The starting design is a 73-residue minibinder directed at a Parabacteroides toxin of the RelE/ParE family, from a type II toxin-antitoxin system.

Target sequence: METLTVRWNNDASDKFIELAQWFETHMGEKAANKFIEGIMHSIELLTTNPQLGFVEPELSGRSKQYRAIIEHKRYKIIYFVENDAIHIADIWNCLQDNSNSKIK

Starting binder: QATIRLSEGSARAEVTMPIDGEEVEILLVYDFDRGLVSYEPQPPQAHLSDDTVIRLYRLAREFRHLVLAWLAQ

Modelled complex:
Amino acid sequence: METLTVRWNNDASDKFIELAQWFETHMGEKAANKFIEGIMHSIELLTTNPQLGFVEPELSGRSKQYRAIIEHKRYKIIYFVENDAIHIADIWNCLQDNSNSKIK
Amino acid sequence: QATIRLSEGSARAEVTMPIDGEEVEILLVYDFDRGLVSYEPQPPQAHLSDDTVIRLYRLAREFRHLVLAWLAQ
Repeated sequence: METLTVRWNNDASDKFIELAQWFETHMGEKAANKFIEGIMHSIELLTTNPQLGFVEPELSGRSKQYRAIIEHKRYKIIYFVENDAIHIADIWNCLQDNSNSKIK
Repeated sequence: QATIRLSEGSARAEVTMPIDGEEVEILLVYDFDRGLVSYEPQPPQAHLSDDTVIRLYRLAREFRHLVLAWLAQ
């Protein structure tokens, strides 16, 4: 397998788009672009190295084996590998309560 | 190309974009209180590519800019 495809869950894409808008409105377009590029670079690394992330202990016992990779010590990208694809399930802020996550 | 409809608390536009080779109708909603754009309903596909996610962000950003420019007239 050379490069896995990426598939975003709707909840994850909504969170990403909301965060990017937050950066643009509060910190400017350059900050939003830096956020976008950072997240997308981390996901690109997963497409060739799907085991880079750690098994997420807060999601143990769920229907999928969720893994996480940390972006700039601020965000966890929550994902799982299935059917030769990287599935992006959510994005968590490492310094905030994630009780509102919709991961099942 | 989109028709903007203003209502109490929001601005809305229907747009069509290709997702995985299928034309998909998306409702963009700018919330005046939050200053954010959301999509209603969610795109019908449960799984989006990186490219589609980036295009959705860009579409949302352009819609927000358009609404704000419209209101500043």

All structures and outcomes described here are computed predictions, not experimental observations.

The binder's first helix lies against a largely nonpolar surface. Its V53 meets target W8, S13 and F16, I54 meets F16 and M40, L56 covers I17, and Y57 rests on A20, Q21 and I36. Further along, binder R61, R64 and H65 face the target's acidic E24 and E29. A binder loop running through Q42 to L48 follows target R7, W8 and N10, while L36 and V37, on the binder's fourth strand, sit beside target Q21. Each variant is made from, and compared with, the best design so far, called the baseline. Mutations always refer to the binder.

## Variant 1: D50I

D50I, early in the helix, is computed to be unfavorable. Isoleucine keeps the aspartate's packing against target V6 and M40 but cannot reproduce its hydrogen bond to W8. A polar group therefore seems useful here despite the nonpolar surroundings.

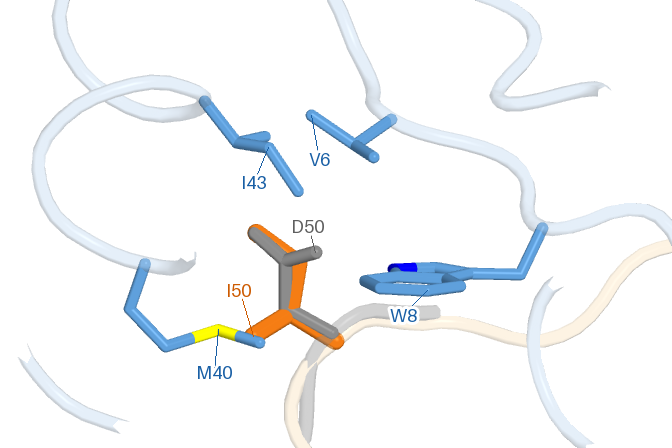
D50I beside target V6, W8, M40 and I43, with the old side chain in gray, the new in orange and target residues in blue. Only one of the repeated predictions is pictured each time, with dashes for its possible hydrogen bonds; the text follows the consensus of the predictions, so the two can differ.

## Variant 2: R61Q

R61Q leaves the prediction essentially unchanged and is not retained. This helix position gives up a salt bridge with target E29 but gains a hydrogen bond to E24, against which it still packs. The exchange may be roughly even.

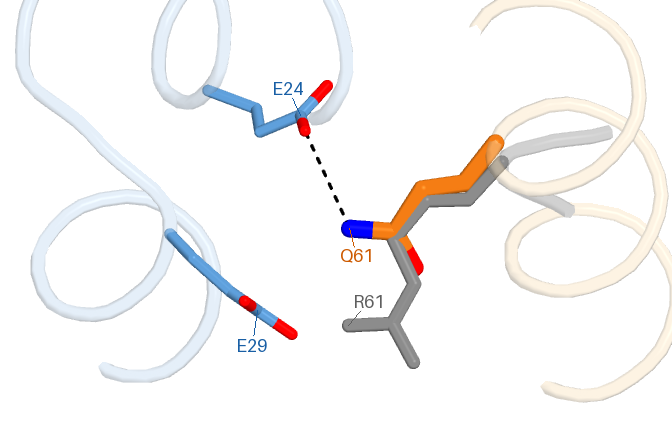
R61Q with target E24 and E29.

## Variant 3: R34K

R34K comes out level with the baseline, so arginine stays. The loop arginine forms a salt bridge with target E18, whereas lysine finds no lasting partner. That ion pair apparently contributes little by itself.

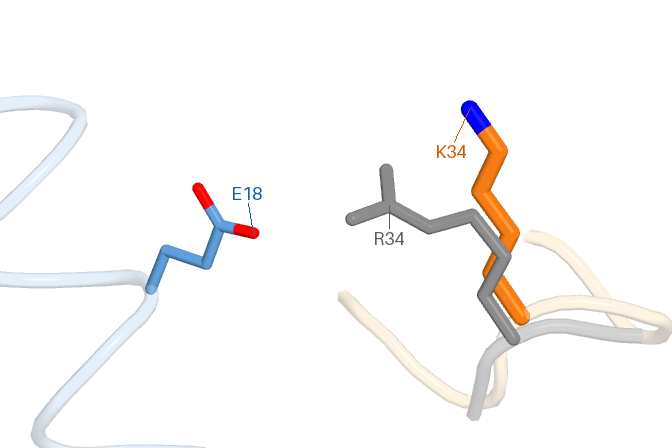
R34K near target E18.

## Variant 4: Q45N, H47F, S49Y

The loop mutations Q45N, H47F and S49Y give a design predicted to bind worse. Position 45 still only grazes target N10. Phenylalanine keeps the histidine's packing on target R7 and adds a backbone hydrogen bond to it, and tyrosine also reaches R7, where serine had merely brushed V6 and W8. These added contacts do not explain the decline, and no single mutation can be blamed.

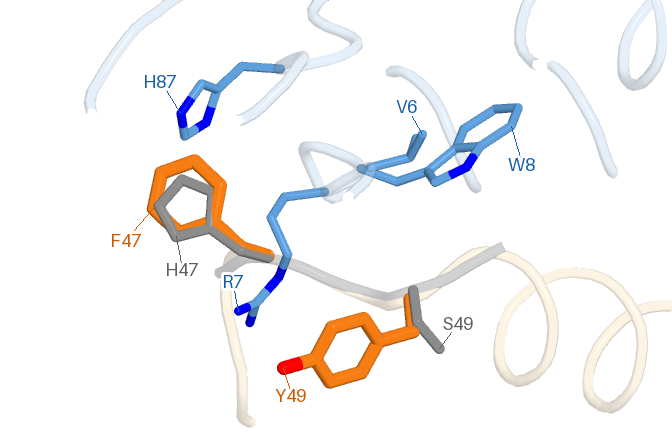
H47F and S49Y with target V6, R7, W8 and H87.

## Variant 5: V53F

V53F falls far behind in the prediction. Valine fits against target W8, S13 and F16, but with phenylalanine no reliable bound arrangement emerges. The likely reason is that this site beneath the helix has no room for an aromatic ring.

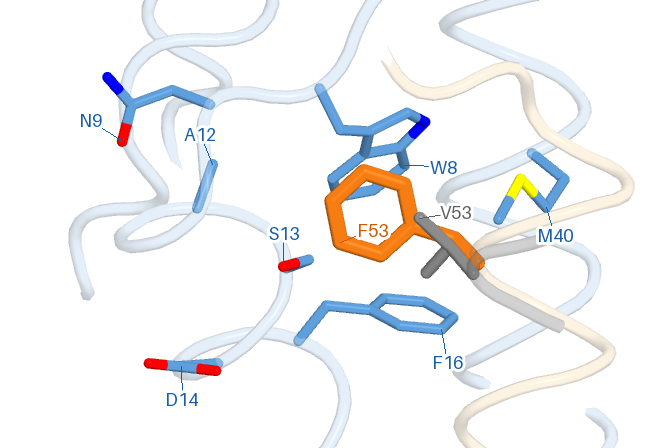
V53F laid onto the baseline pose, among target W8, N9, A12, S13, D14, F16 and M40.

## Variant 6: S49T, I54Q, R64K

Together, S49T, I54Q and R64K are computed to be favorable, and all three enter the baseline. Position 49 remains marginal to the interface. On the helix, glutamine keeps the isoleucine's contact with target M40 but leans on I36 instead of F16. Lysine preserves the salt bridge to target E24 and hydrogen-bonds to T25, where arginine only packed. Either helix mutation could plausibly help, but their effects are not separated.

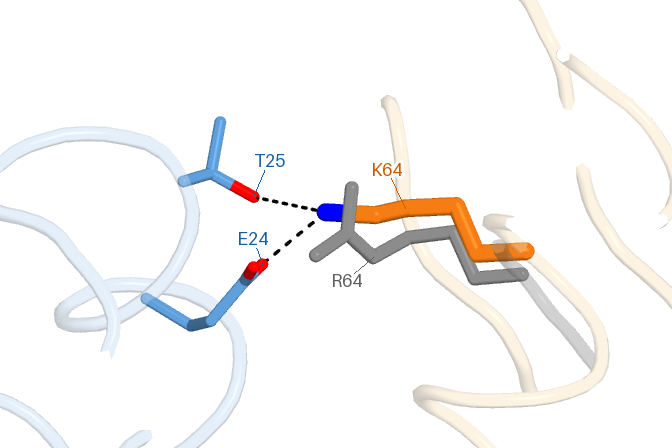
R64K with target E24 and T25.

## Variant 7: Y57S

With Y57S, the design is predicted to bind far worse. The tyrosine spans target A20, Q21 and I36, and after its replacement the binder cannot be placed with confidence. Serine is presumably too small to cover this patch.

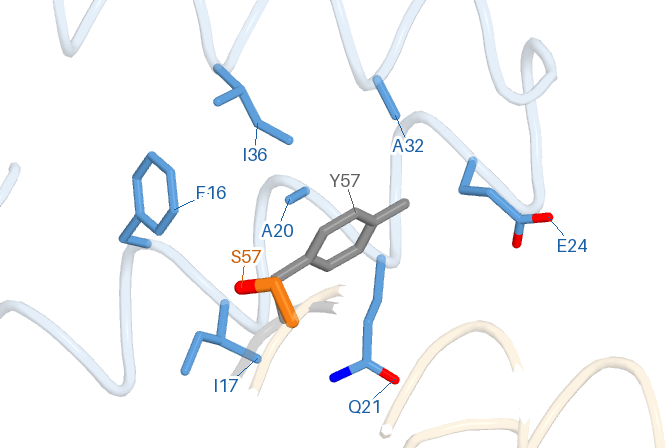
Y57S superimposed on the baseline pose, near target residues including A20, Q21 and I36.

## Variant 8: D50W

D50W is markedly inferior by the score. Tryptophan packs against target W8, F16 and M40, but the hydrogen bond to W8 and the contact with V6 disappear. Binder Q54 also loses its hold on target I36 and M40. As with isoleucine, the polar interaction is sacrificed, and here the bulk seems to displace a neighbor too.

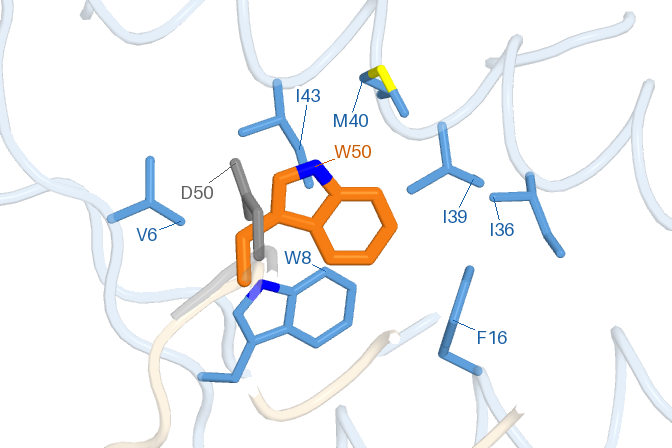
D50W among target V6, W8, F16, I36, I39, M40 and I43.

## Variant 9: Q45F, H47D, Y57R

The combination of Q45F, H47D and Y57R is computed to be strongly unfavorable. In the baseline, Q45 skims target N10, H47 lies on target R7, and Y57 covers target A20, Q21 and I36. The variant yields no trustworthy complex for comparison. Losing the tyrosine is a plausible cause, given Y57S, though the loop mutations may contribute.

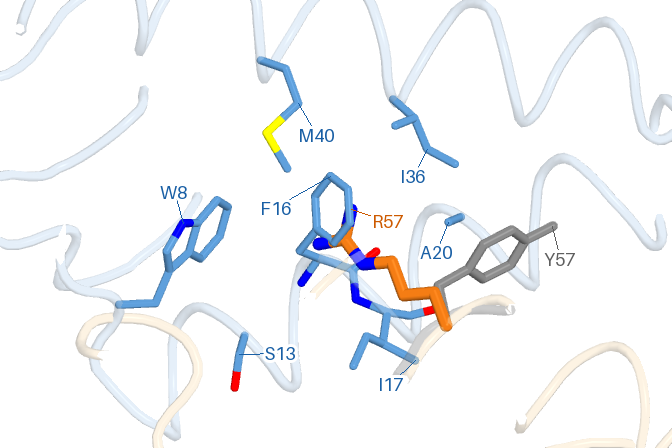
Y57R laid onto the baseline pose, with target residues including F16, I17, A20 and I36.

## Variant 10: P44S, L56F, K64T

P44S, L56F and K64T jointly come out far behind in the prediction, with no dependable pose. Previously, the proline lay lightly against target N10, the leucine covered I17, and the lysine engaged E24 and T25. A looser loop, crowding at target I17 or the missing charge could each be responsible.

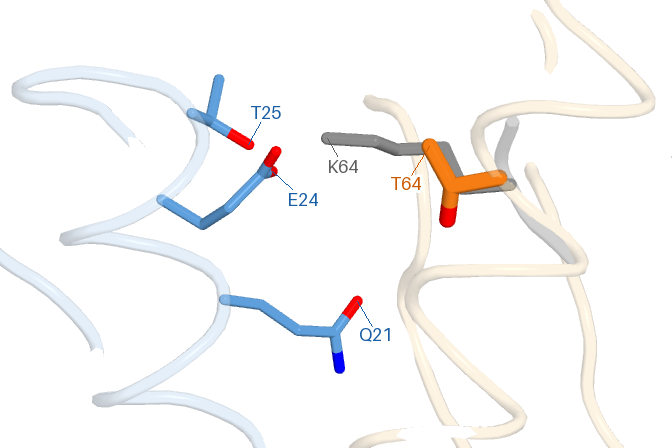
K64T placed on the baseline pose, beside target Q21, E24 and T25.

## Variant 11: L36K, Q45S, T49M

A design carrying L36K, Q45S and T49M is predicted to bind much worse. Lysine replaces the leucine's packing on target E18 and Q21 with a salt bridge to E18, while binder R34 loses its own. Serine stays peripheral, and methionine reaches target R7. Elsewhere, binder D20 pairs with target R7 and binder V53 gains target I17, but binder Q54 leaves target I36. The lost strand packing may outweigh the gains, although its effect is not isolated.

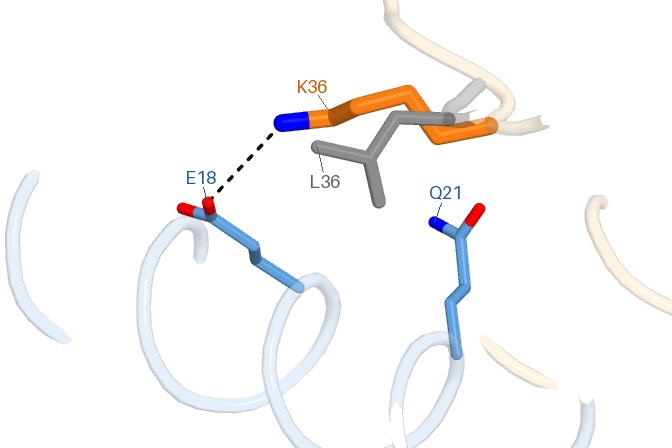
L36K with target E18 and Q21.

## Variant 12: D50S, V53H, A60G

By the score, the helix variant D50S, V53H, A60G is far inferior, and its placement on the target is uncertain. It alters the aspartate bonded to target W8, the closely packed valine, and an alanine that hardly reaches target I17 and Q21. Histidine may crowd the valine's site, and glycine tends to destabilize helices, but the causes cannot be disentangled.

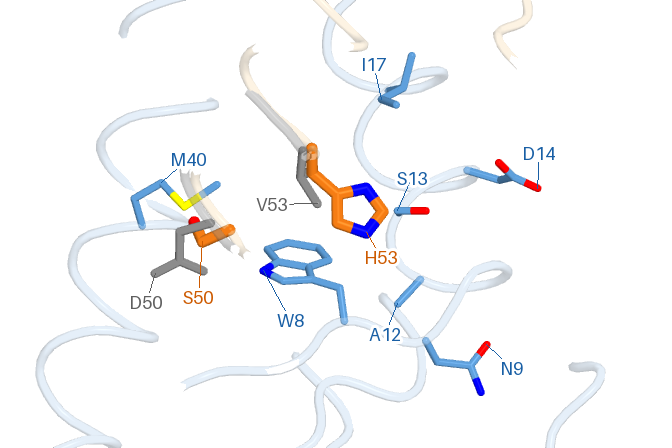
V53H and D50S overlaid on the baseline pose, near target residues including W8, S13, I17 and M40.

## Variant 13: L36P, Y39F, V53L

L36P, Y39F and V53L are together computed to be highly unfavorable. Proline gives up most of the leucine's contact with target E18 and Q21. Binder F39 now rests more fully on target I17, which binder L53 adds to the valine's partners. Meanwhile, the binder loses the R34 salt bridge to target E18 and the Q42 hydrogen bond to target D14. Proline may distort the strand, or the larger leucine may shift the helix.

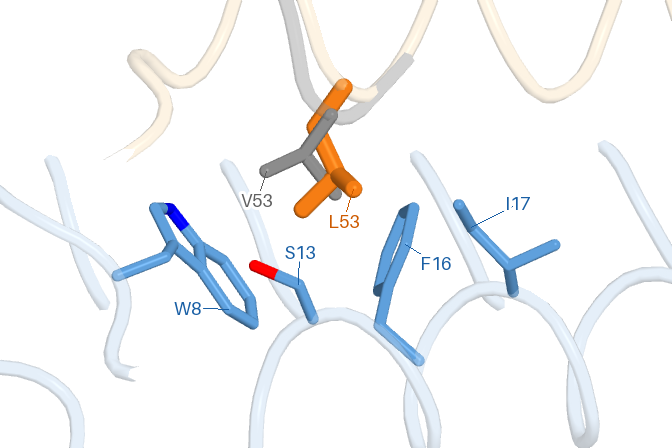
V53L against target W8, S13, F16 and I17.

## Variant 14: V37L

V37L alone puts the design far behind in the prediction. The valine's backbone hydrogen bond to target Q21 gives way to simple packing, and binder R34 and L36 lose their target contacts. New interactions from binder Y39, Q45 and Y57, to target D14, N10 and I17 respectively, do not compensate. Beta-branched valine suits a strand and may hold this one in position better than leucine does.

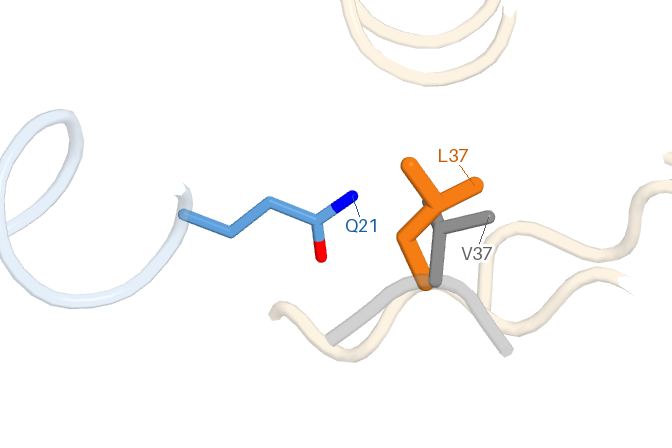
V37L beside target Q21.

## Variant 15: H47D

The H47D variant is predicted to bind worse. Aspartate still lies against target R7 and also reaches W8, and binder V53 gains target I17. However, the hydrogen bond from binder D50 to target W8 is reduced to packing. This echoes D50I and may account for the decline.

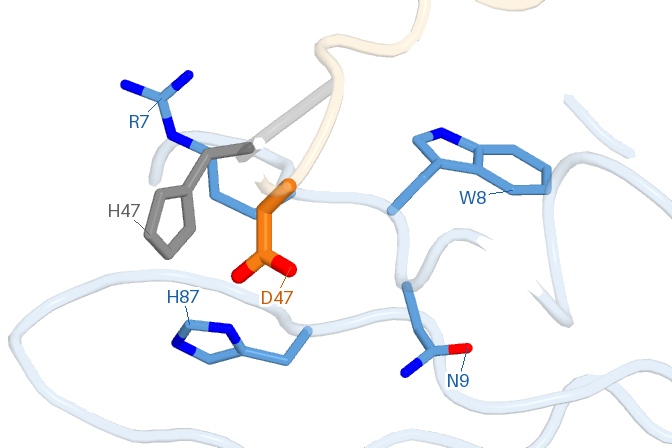
H47D with target R7, W8, N9 and H87.

## Variant 16: A46G

A46G comes out ahead in the prediction and joins the baseline. Alanine scarcely meets target W8 and N10, whereas glycine forms a main-chain hydrogen bond with the backbone of W8. Binder Q45 now packs against target N9 and N10 and bonds to the N10 backbone, although binder H47 leaves target R7. Glycine's conformational freedom probably lets the loop settle closer to the target.

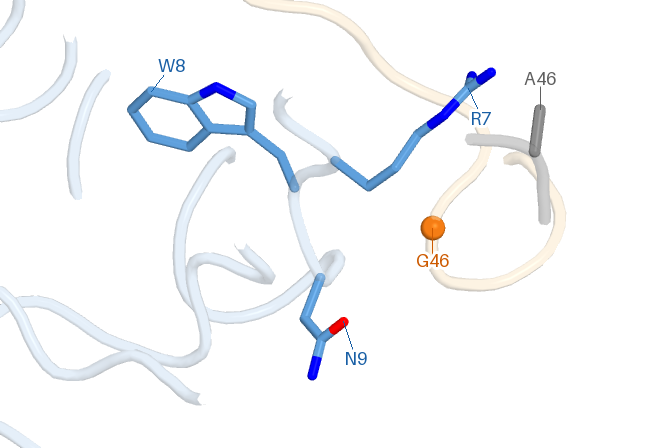
A46G with target R7, W8 and N9, the previous binder laid onto the new pose.

## The resulting design

The best design carries A46G, S49T, I54Q and R64K. It has a confidently modelled interface and is predicted to bind far better than the starting design.

Final binder: QATIRLSEGSARAEVTMPIDGEEVEILLVYDFDRGLVSYEPQPPQGHLTDDTVQRLYRLAREFKHLVLAWLAQ

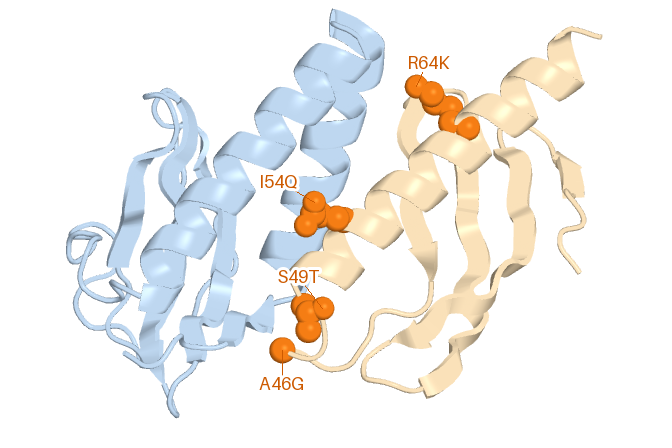
The whole final complex, with the target in pale blue, the binder in pale orange and side chains that differ from the start as orange spheres.

The predictions favor a binder helix closely fitted to the target's nonpolar face. It offers a compact valine at position 53, a broad aromatic tyrosine at 57, a leucine at 56 over target I17, and an aspartate at 50 that hydrogen-bonds to target W8. Basic or polar residues at binder positions 61, 64 and 65 suit the region around target E24, and positions 34 and 61 each tolerate the polar replacement tried.

Backbone contacts appear to secure the flanks. The favored loop has glycine at 46, which joins binder L48 in bonding to the main chain of target W8, while binder Q42, P43 and Q45 engage target N10. The favored strand keeps L36 and V37 against target Q21. The predictions argue against larger residues at binder positions 37 and 53, hydrophobic replacements at 50, aspartate at 47, and removal of the ring at 57. Extra contacts are no guarantee of a better prediction when they displace established packing or hydrogen bonds.